Designing a nanobody against a HEPN domain protein

A mostly helical surface that mixes greasy side chains with charged ones poses a chemical problem: a binder must cover the former without stranding the latter away from water. Here that surface belongs to a HEPN domain-containing protein from Pseudomonadota. Every structure and outcome below is predicted from modelled interfaces, not measured.

Target: MADLEHASSLLRMAHKDFNALVGMQGNSLFVDEIFGFHVQQAVEKALKAWLCICGGDGYPMTHELARLFTLLENQGEEVEPFWSLVQYTMFAVQARYEEGVADMDEPIDRAAEIRNVLTLLTCVEKLMVSKPLA

Starting nanobody: QVQLVESGGGLVQAGGSLRLSCAASGRTSSIMAMGWFRQAPGKERDIVAAIMLILGNTYYADSVKGRFTISRDNAKNTVYLQMNSLKPEDTAVYYCNALVFGRSGSRADDSWGQGTQVTVSS

In silico complex, binder last:
Amino acid sequence: MADLEHASSLLRMAHKDFNALVGMQGNSLFVDEIFGFHVQQAVEKALKAWLCICGGDGYPMTHELARLFTLLENQGEEVEPFWSLVQYTMFAVQARYEEGVADMDEPIDRAAEIRNVLTLLTCVEKLMVSKPLA
Amino acid sequence: QVQLVESGGGLVQAGGSLRLSCAASGRTSSIMAMGWFRQAPGKERDIVAAIMLILGNTYYADSVKGRFTISRDNAKNTVYLQMNSLKPEDTAVYYCNALVFGRSGSRADDSWGQGTQVTVSS
């Protein structure tokens, strides 16, 4: 059964992470590890909200985005537009164990990821408000 | 098919105000979010403000918070950017953007306006 109250709560929290992303755009004082952490947090919460909308009543307590994407795919959801965001799992795990950073060769394209996260949040919000079923 | 028409750009002295408008036409019921982006010469196109049209949440870049306000007029399918206390750093081409969702519901396309120049002189 869908848990729209919990989905709404998760989305509100994801919006806070998205606010941080928009605020950090163009500000080099915020290192990519901090930016990437908030991308991971926004995406994790959005995917968990999506699972709540699908009528599942349990999602794993995990930061691993691939698990959440796979659970959605197993329920028939179209997640392919967002799959590249799985790469941000590393920011939740690696930042917890080492001061200094995820091992990245290239800077994050912050404008692109803000667009990707905005699109994901908009998609989940649209799904949530199209419930209940007639 | 969504088309966006921007207006309201121009030359203004520092401390002045401008109001940008973005009128949407075509399949406007498919638009789920709209926003303003800006690009100064030699810079990337950065988000300025966005509005999610379903629930009305708004977002602002830190550099414009308290000075800029995004708003919508559903009757005219138009989004505005009220720009107060303008600074020379706000000089850029301002682009309107709409996120347009297809029938599947998960895939979105961007629609962009052609841009309007805002120039703030000191």

Numbering is sequential along each chain, with no antibody scheme. Each step mutates the best design so far, the parent. Mutated residues are the binder's, and the partners they touch are the target's.

Problem: Does the Y59M, G105W variant rate as better, worse or a tie?

Solution: Far worse, by prediction. In the parent, Y59 in CDR2 hydrogen-bonds to target H15 and lies against H15, F18 and N19, while G105 in CDR3 only grazes C123 and K126. The variant has no reliable placement, so losing the ring and adding bulk both remain suspects.

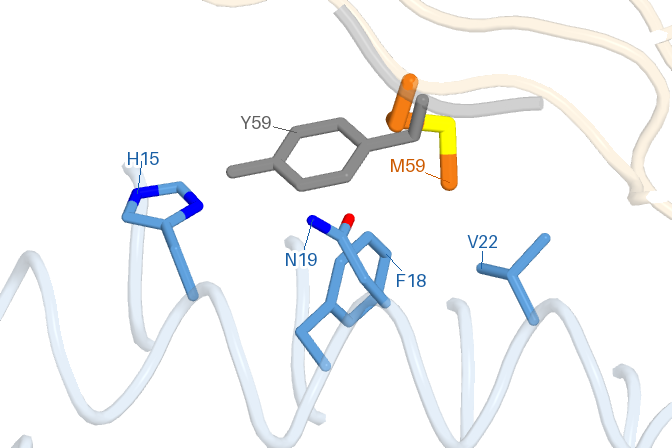
Y59M beside target H15, F18, N19 and V22, with the old side chain gray, the new one orange and the target's residues blue. Here and below, any dashes link polar atoms that lie close in one sampled model; the text goes by what most predictions agree on, which may be fewer bonds.

Problem: Should I54Y with Y59S enhance or reduce affinity?

Solution: A large reduction is expected. I54 in CDR2 normally touches target E125, K126 and V129, but this variant also fails to settle into a convincing complex. Both steps so far remove the ring at 59, hinting that it matters.

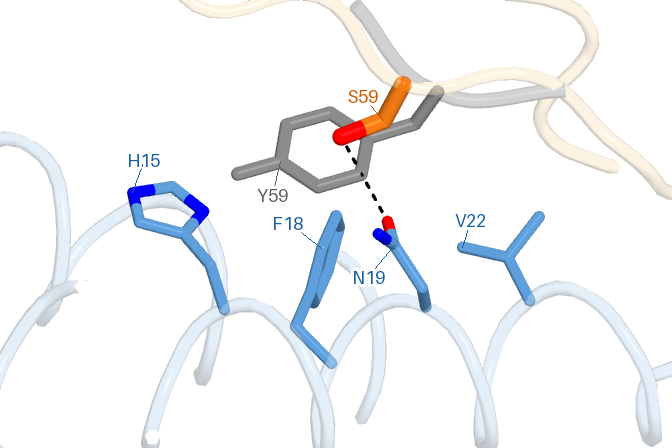
Y59S beside target H15, F18, N19 and V22.

Problem: Were the binder to carry G105D and S106G, how would it fare?

Solution: Likely far worse than the parent. S106 in CDR3 hydrogen-bonds to the backbone of target E78, and glycine has no hydroxyl to offer. Aspartate at 105 might suit nearby K126, but the modelled complex is too uncertain to tell.

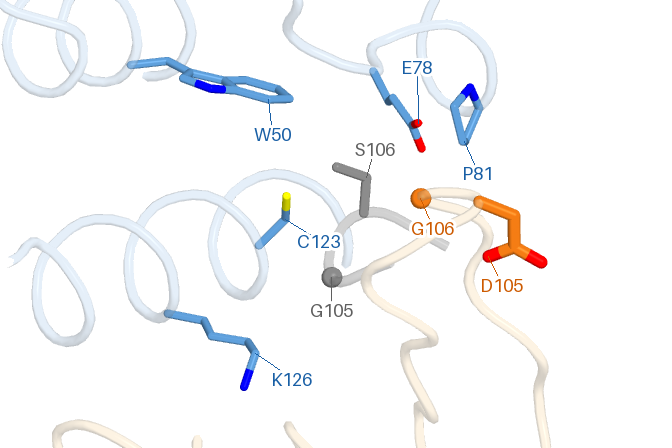
S106G and G105D among target W50, E78, P81, C123 and K126.

Problem: Weaker or stronger with F101I and R107N?

Solution: Much weaker, the prediction says. In CDR3, F101 rests on target T122 and C123, whereas R107 only brushes P81. No dependable structure emerges, though the lost phenyl ring seems the likelier cause.

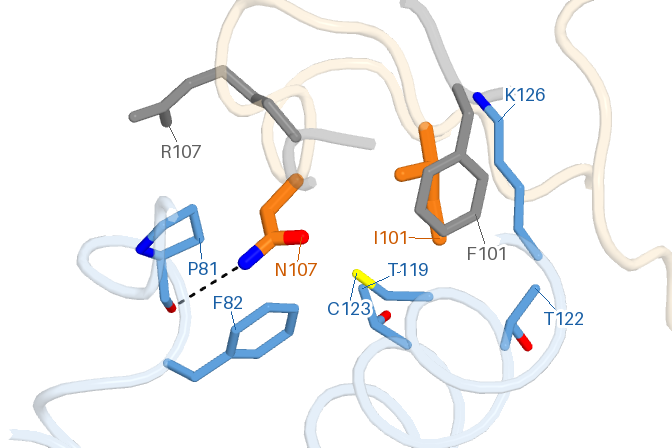
F101I and R107N near target P81, T122, C123 and K126.

Problem: Is the L55I, G105E variant a poorer binder than the parent?

Solution: Yes, it is predicted to be poorer. Position 55 in CDR2 keeps its contact with target E125. E105 forms a salt bridge to K126 and touches L127, and binder S104 gains a hydrogen bond to E78. These apparent gains leave the decline unexplained.

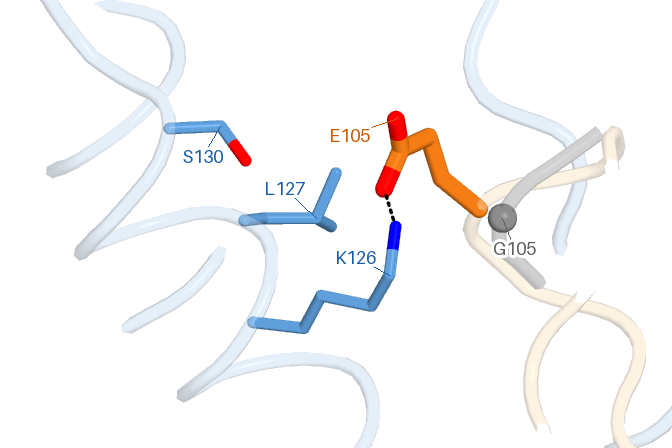
G105E beside target K126, L127 and S130.

Problem: Are I54V and A108G worth making?

Solution: Probably not, as predicted binding falls sharply. Valine trims the side chain facing target E125, K126 and V129, and glycine replaces a CDR3 alanine that hardly reaches T119. The extra flexibility might unsettle the loop, but with no credible pose the cause stays open.

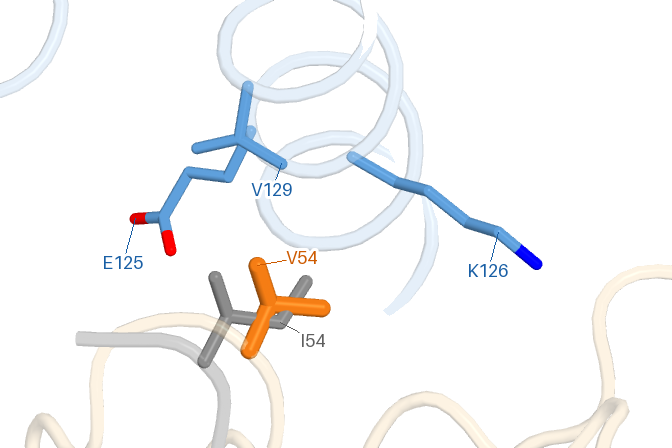
I54V beside target E125, K126 and V129.

Problem: Better, worse or a tie for M32W with G105S?

Solution: Better, by prediction, and this becomes the parent. In CDR1, M32 touches target T122 and K126, while W32 lies against K126 and V129, where a broad ring can cover hydrocarbon. S105 adds a backbone hydrogen bond with K126. Binder M52 loses contact with L118, and I54 with E125 and K126. Either mutation could account for the gain.

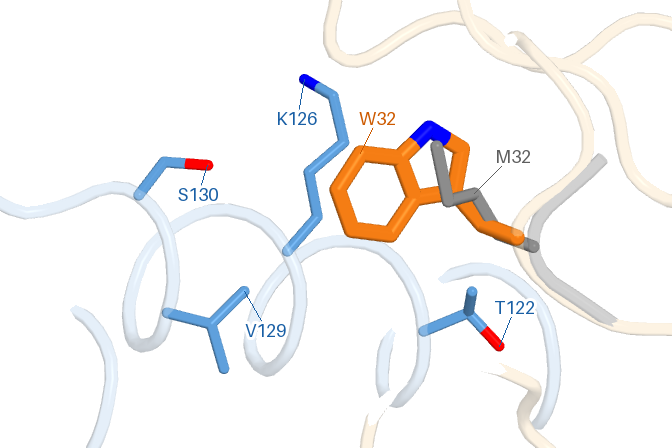
M32W beside target T122, K126, V129 and S130.

Problem: Should S106T with D110E enhance or reduce affinity?

Solution: It is expected to enhance it, and both mutations are carried forward. T106 keeps a hydrogen bond to the backbone of target E78, gives up its other E78 contacts and nestles against W50 and C123, plausibly helped by its added methyl. E110 in CDR3 preserves the salt bridge to R115. Binder L99 gains contact with T122, while F101 loses T119. The two mutations share the credit.

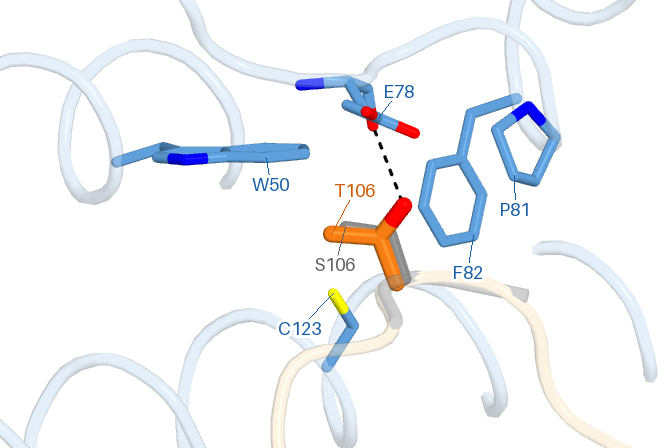
S106T among target W50, E78, P81, F82 and C123.

Problem: How would a binder carrying N57G and S104T fare?

Solution: Likely on par with the parent, which stays. Glycine at 57 in CDR2 gives up a hydrogen bond to target H15, position 104 still just skims K126, and binder L55 picks up V129. That hydrogen bond appears dispensable.

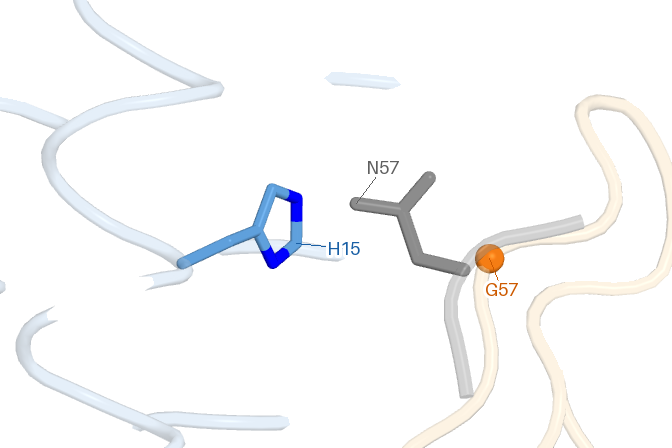
N57G beside target H15.

Problem: Weaker or stronger with W32E and F101R?

Solution: Weaker, in the prediction. E32 makes a salt bridge to target K126 and touches T122, but leaves V129. R101 loses the phenylalanine's contacts with T122, C123 and K126 and brings positive charge near that lysine. Repulsion and lost aromatic surface may outweigh the new ion pair.

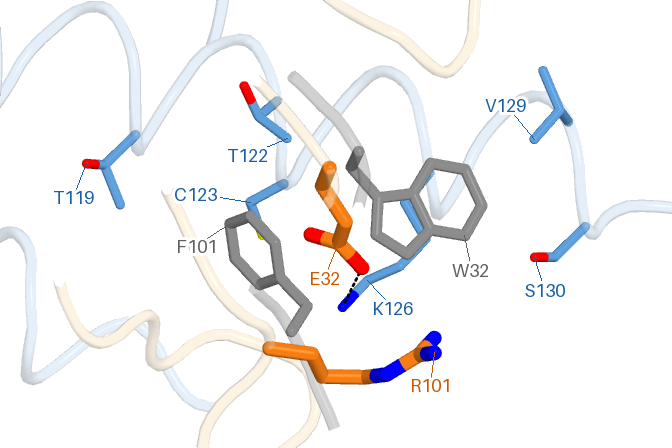
W32E and F101R near target T122, C123, K126 and V129.

Problem: Is the Y59S, S105Y variant a poorer binder than the parent?

Solution: Yes, far poorer by prediction, with no trustworthy pose. Serine again removes the ring facing target H15, F18 and N19, while tyrosine may crowd the spot where S105 makes its backbone hydrogen bond with K126.

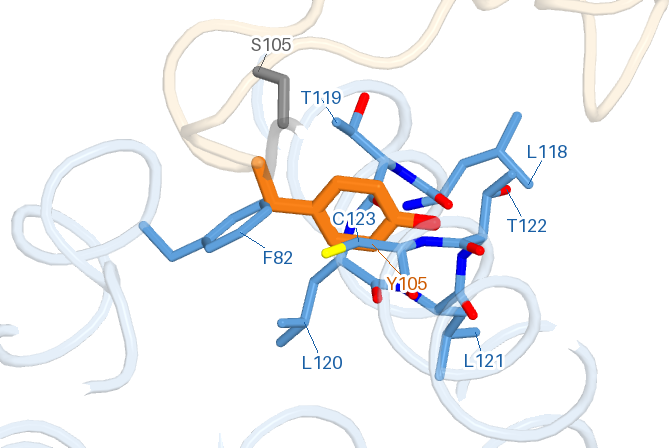
S105Y, with the variant laid onto the parent's pose, near target F82, T119, T122 and C123.

Problem: Are L55I and R107K worth making?

Solution: Not for binding, where no change is expected. Position 55 still meets target E125, and 107 still meets P81, as suits such conservative swaps. This points to G105E as the likelier liability in its earlier pairing with L55I, although the parent has since changed.

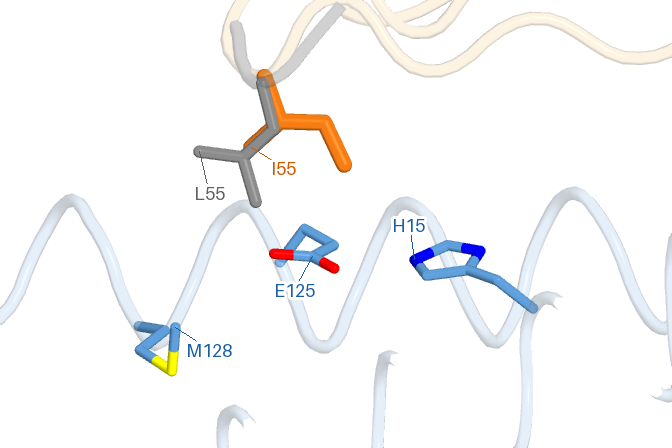
L55I beside target H15, E125 and M128.

Problem: Better, worse or a tie for M52I with L99I?

Solution: A predicted tie. In CDR2, I52 keeps target E125 but trades H15, L121 and T122 for L118. In CDR3, I99 keeps L118 and swaps T122 for T119, while binder A33 takes up T122. Similar greasy side chains seem able to share out this patch differently.

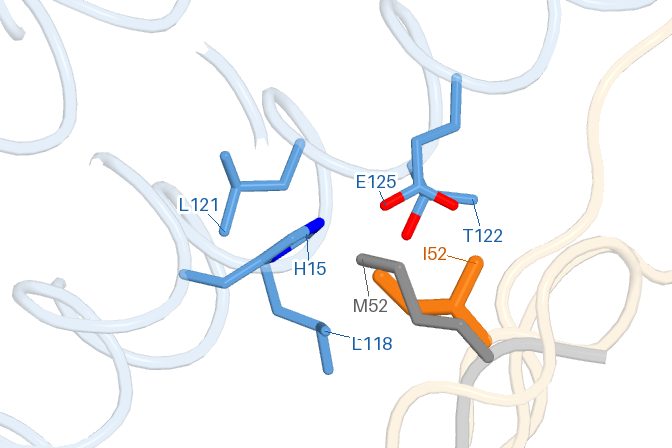
M52I among target H15, L118, L121, T122 and E125.

Problem: Should A33L with L99A enhance or reduce affinity?

Solution: A steep reduction is expected, and no clear binding mode remains. L99 covers target L118 and T122, which alanine would struggle to reach. A33 in CDR1 sits just at the edge of T122, where leucine may not fit. Either could be responsible.

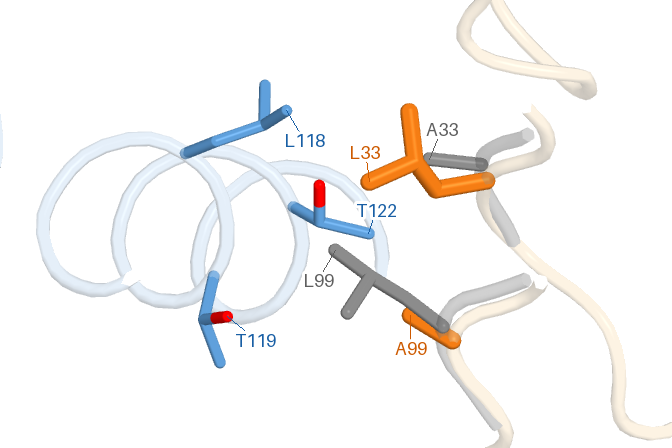
L99A and A33L near target L118, T119 and T122.

Problem: With Y59F and R107L, how would the binder fare?

Solution: Likely level with the parent. F59 still lies against target H15, F18 and N19, although both it and binder N57 lose their hydrogen bonds to H15. L107 keeps P81, and binder L55 gains V129. The ring at 59 appears to matter more than its hydroxyl, and 107 seems not to need a charge.

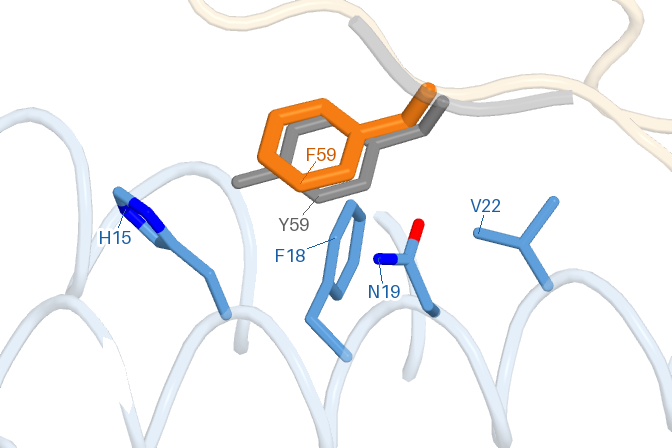
Y59F beside target H15, F18, N19 and V22.

Problem: Weaker or stronger with I54A and E110Q?

Solution: Neither, by prediction. A54 keeps target V129 and adds E125, while Q110 loses the salt bridge and scarcely reaches R115 and T119. New contacts from binder A33 to T122 and M52 to L118 may compensate. Since alanine is tolerated here, lost bulk alone is a doubtful explanation for the earlier I54V, A108G result.

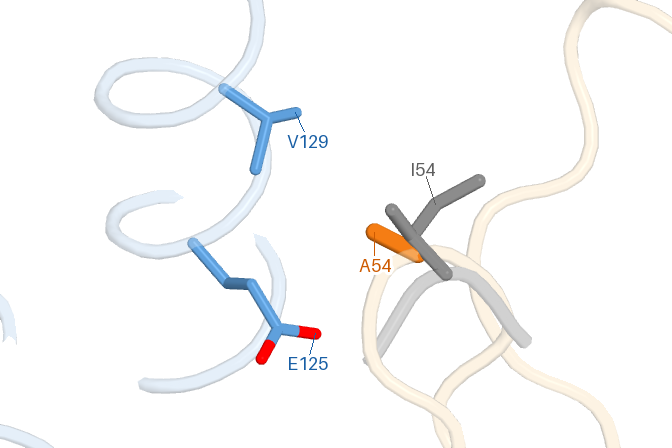
I54A beside target E125 and V129.

Problem: Is the S105G, E110R variant a poorer binder than the parent?

Solution: Yes, it is predicted to be much poorer, and its placement is uncertain. Glycine undoes the serine that bonds with target K126, and arginine puts a positive charge where E110 pairs with R115. Because the starting design docks with G105, repulsion is the more plausible cause.

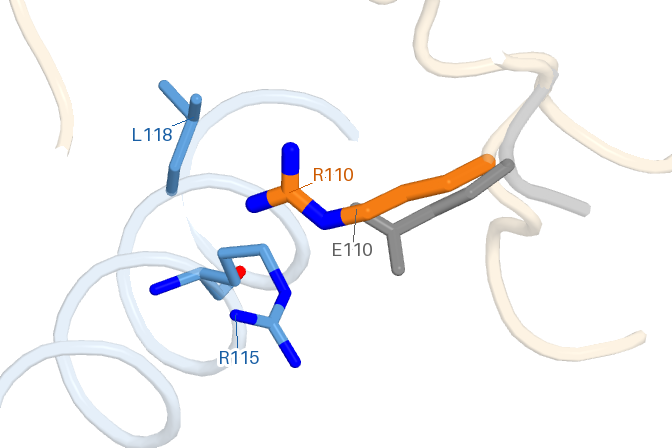
E110R, with the variant laid onto the parent's pose, near target R115 and L118.

The best design carries M32W, G105S, S106T and D110E. It is predicted to bind far better than the start, with a confidently modelled interface.

Final nanobody: QVQLVESGGGLVQAGGSLRLSCAASGRTSSIWAMGWFRQAPGKERDIVAAIMLILGNTYYADSVKGRFTISRDNAKNTVYLQMNSLKPEDTAVYYCNALVFGRSSTRADESWGQGTQVTVSS

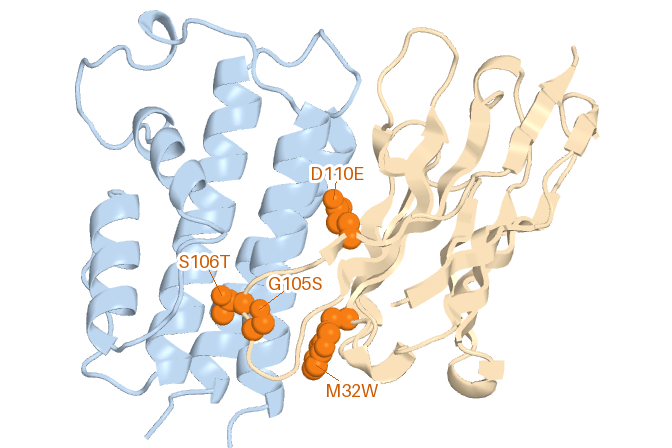
The final complex, with the target pale blue, the binder pale orange and the side chains that differ from the start as orange spheres.

The predictions favor a binder that covers this target's helices with rings and aliphatic side chains. That means an aromatic at 59 against target H15, F18 and N19, phenylalanine at 101 over T122 and C123, tryptophan at 32 against K126 and V129, and medium-sized hydrophobics at 52 and 99 around L118 and T122. In CDR3 they favor serine at 105 beside K126, threonine at 106 between W50, C123 and E78, and glutamate at 110 facing R115, though glutamine is tolerated. Binder framework residues F37, I47 and W112 also contribute contacts but go untested.

Since mutations come in pairs, the warnings are inferences. Avoid removing the ring at 59 or 101, shrinking 99 while enlarging 33, placing bulky or acidic residues at 105, and setting arginine against target K126 or R115. Both variants that add a salt bridge to K126 are predicted to bind worse, so a new ion pair alone is no reason to keep a mutation.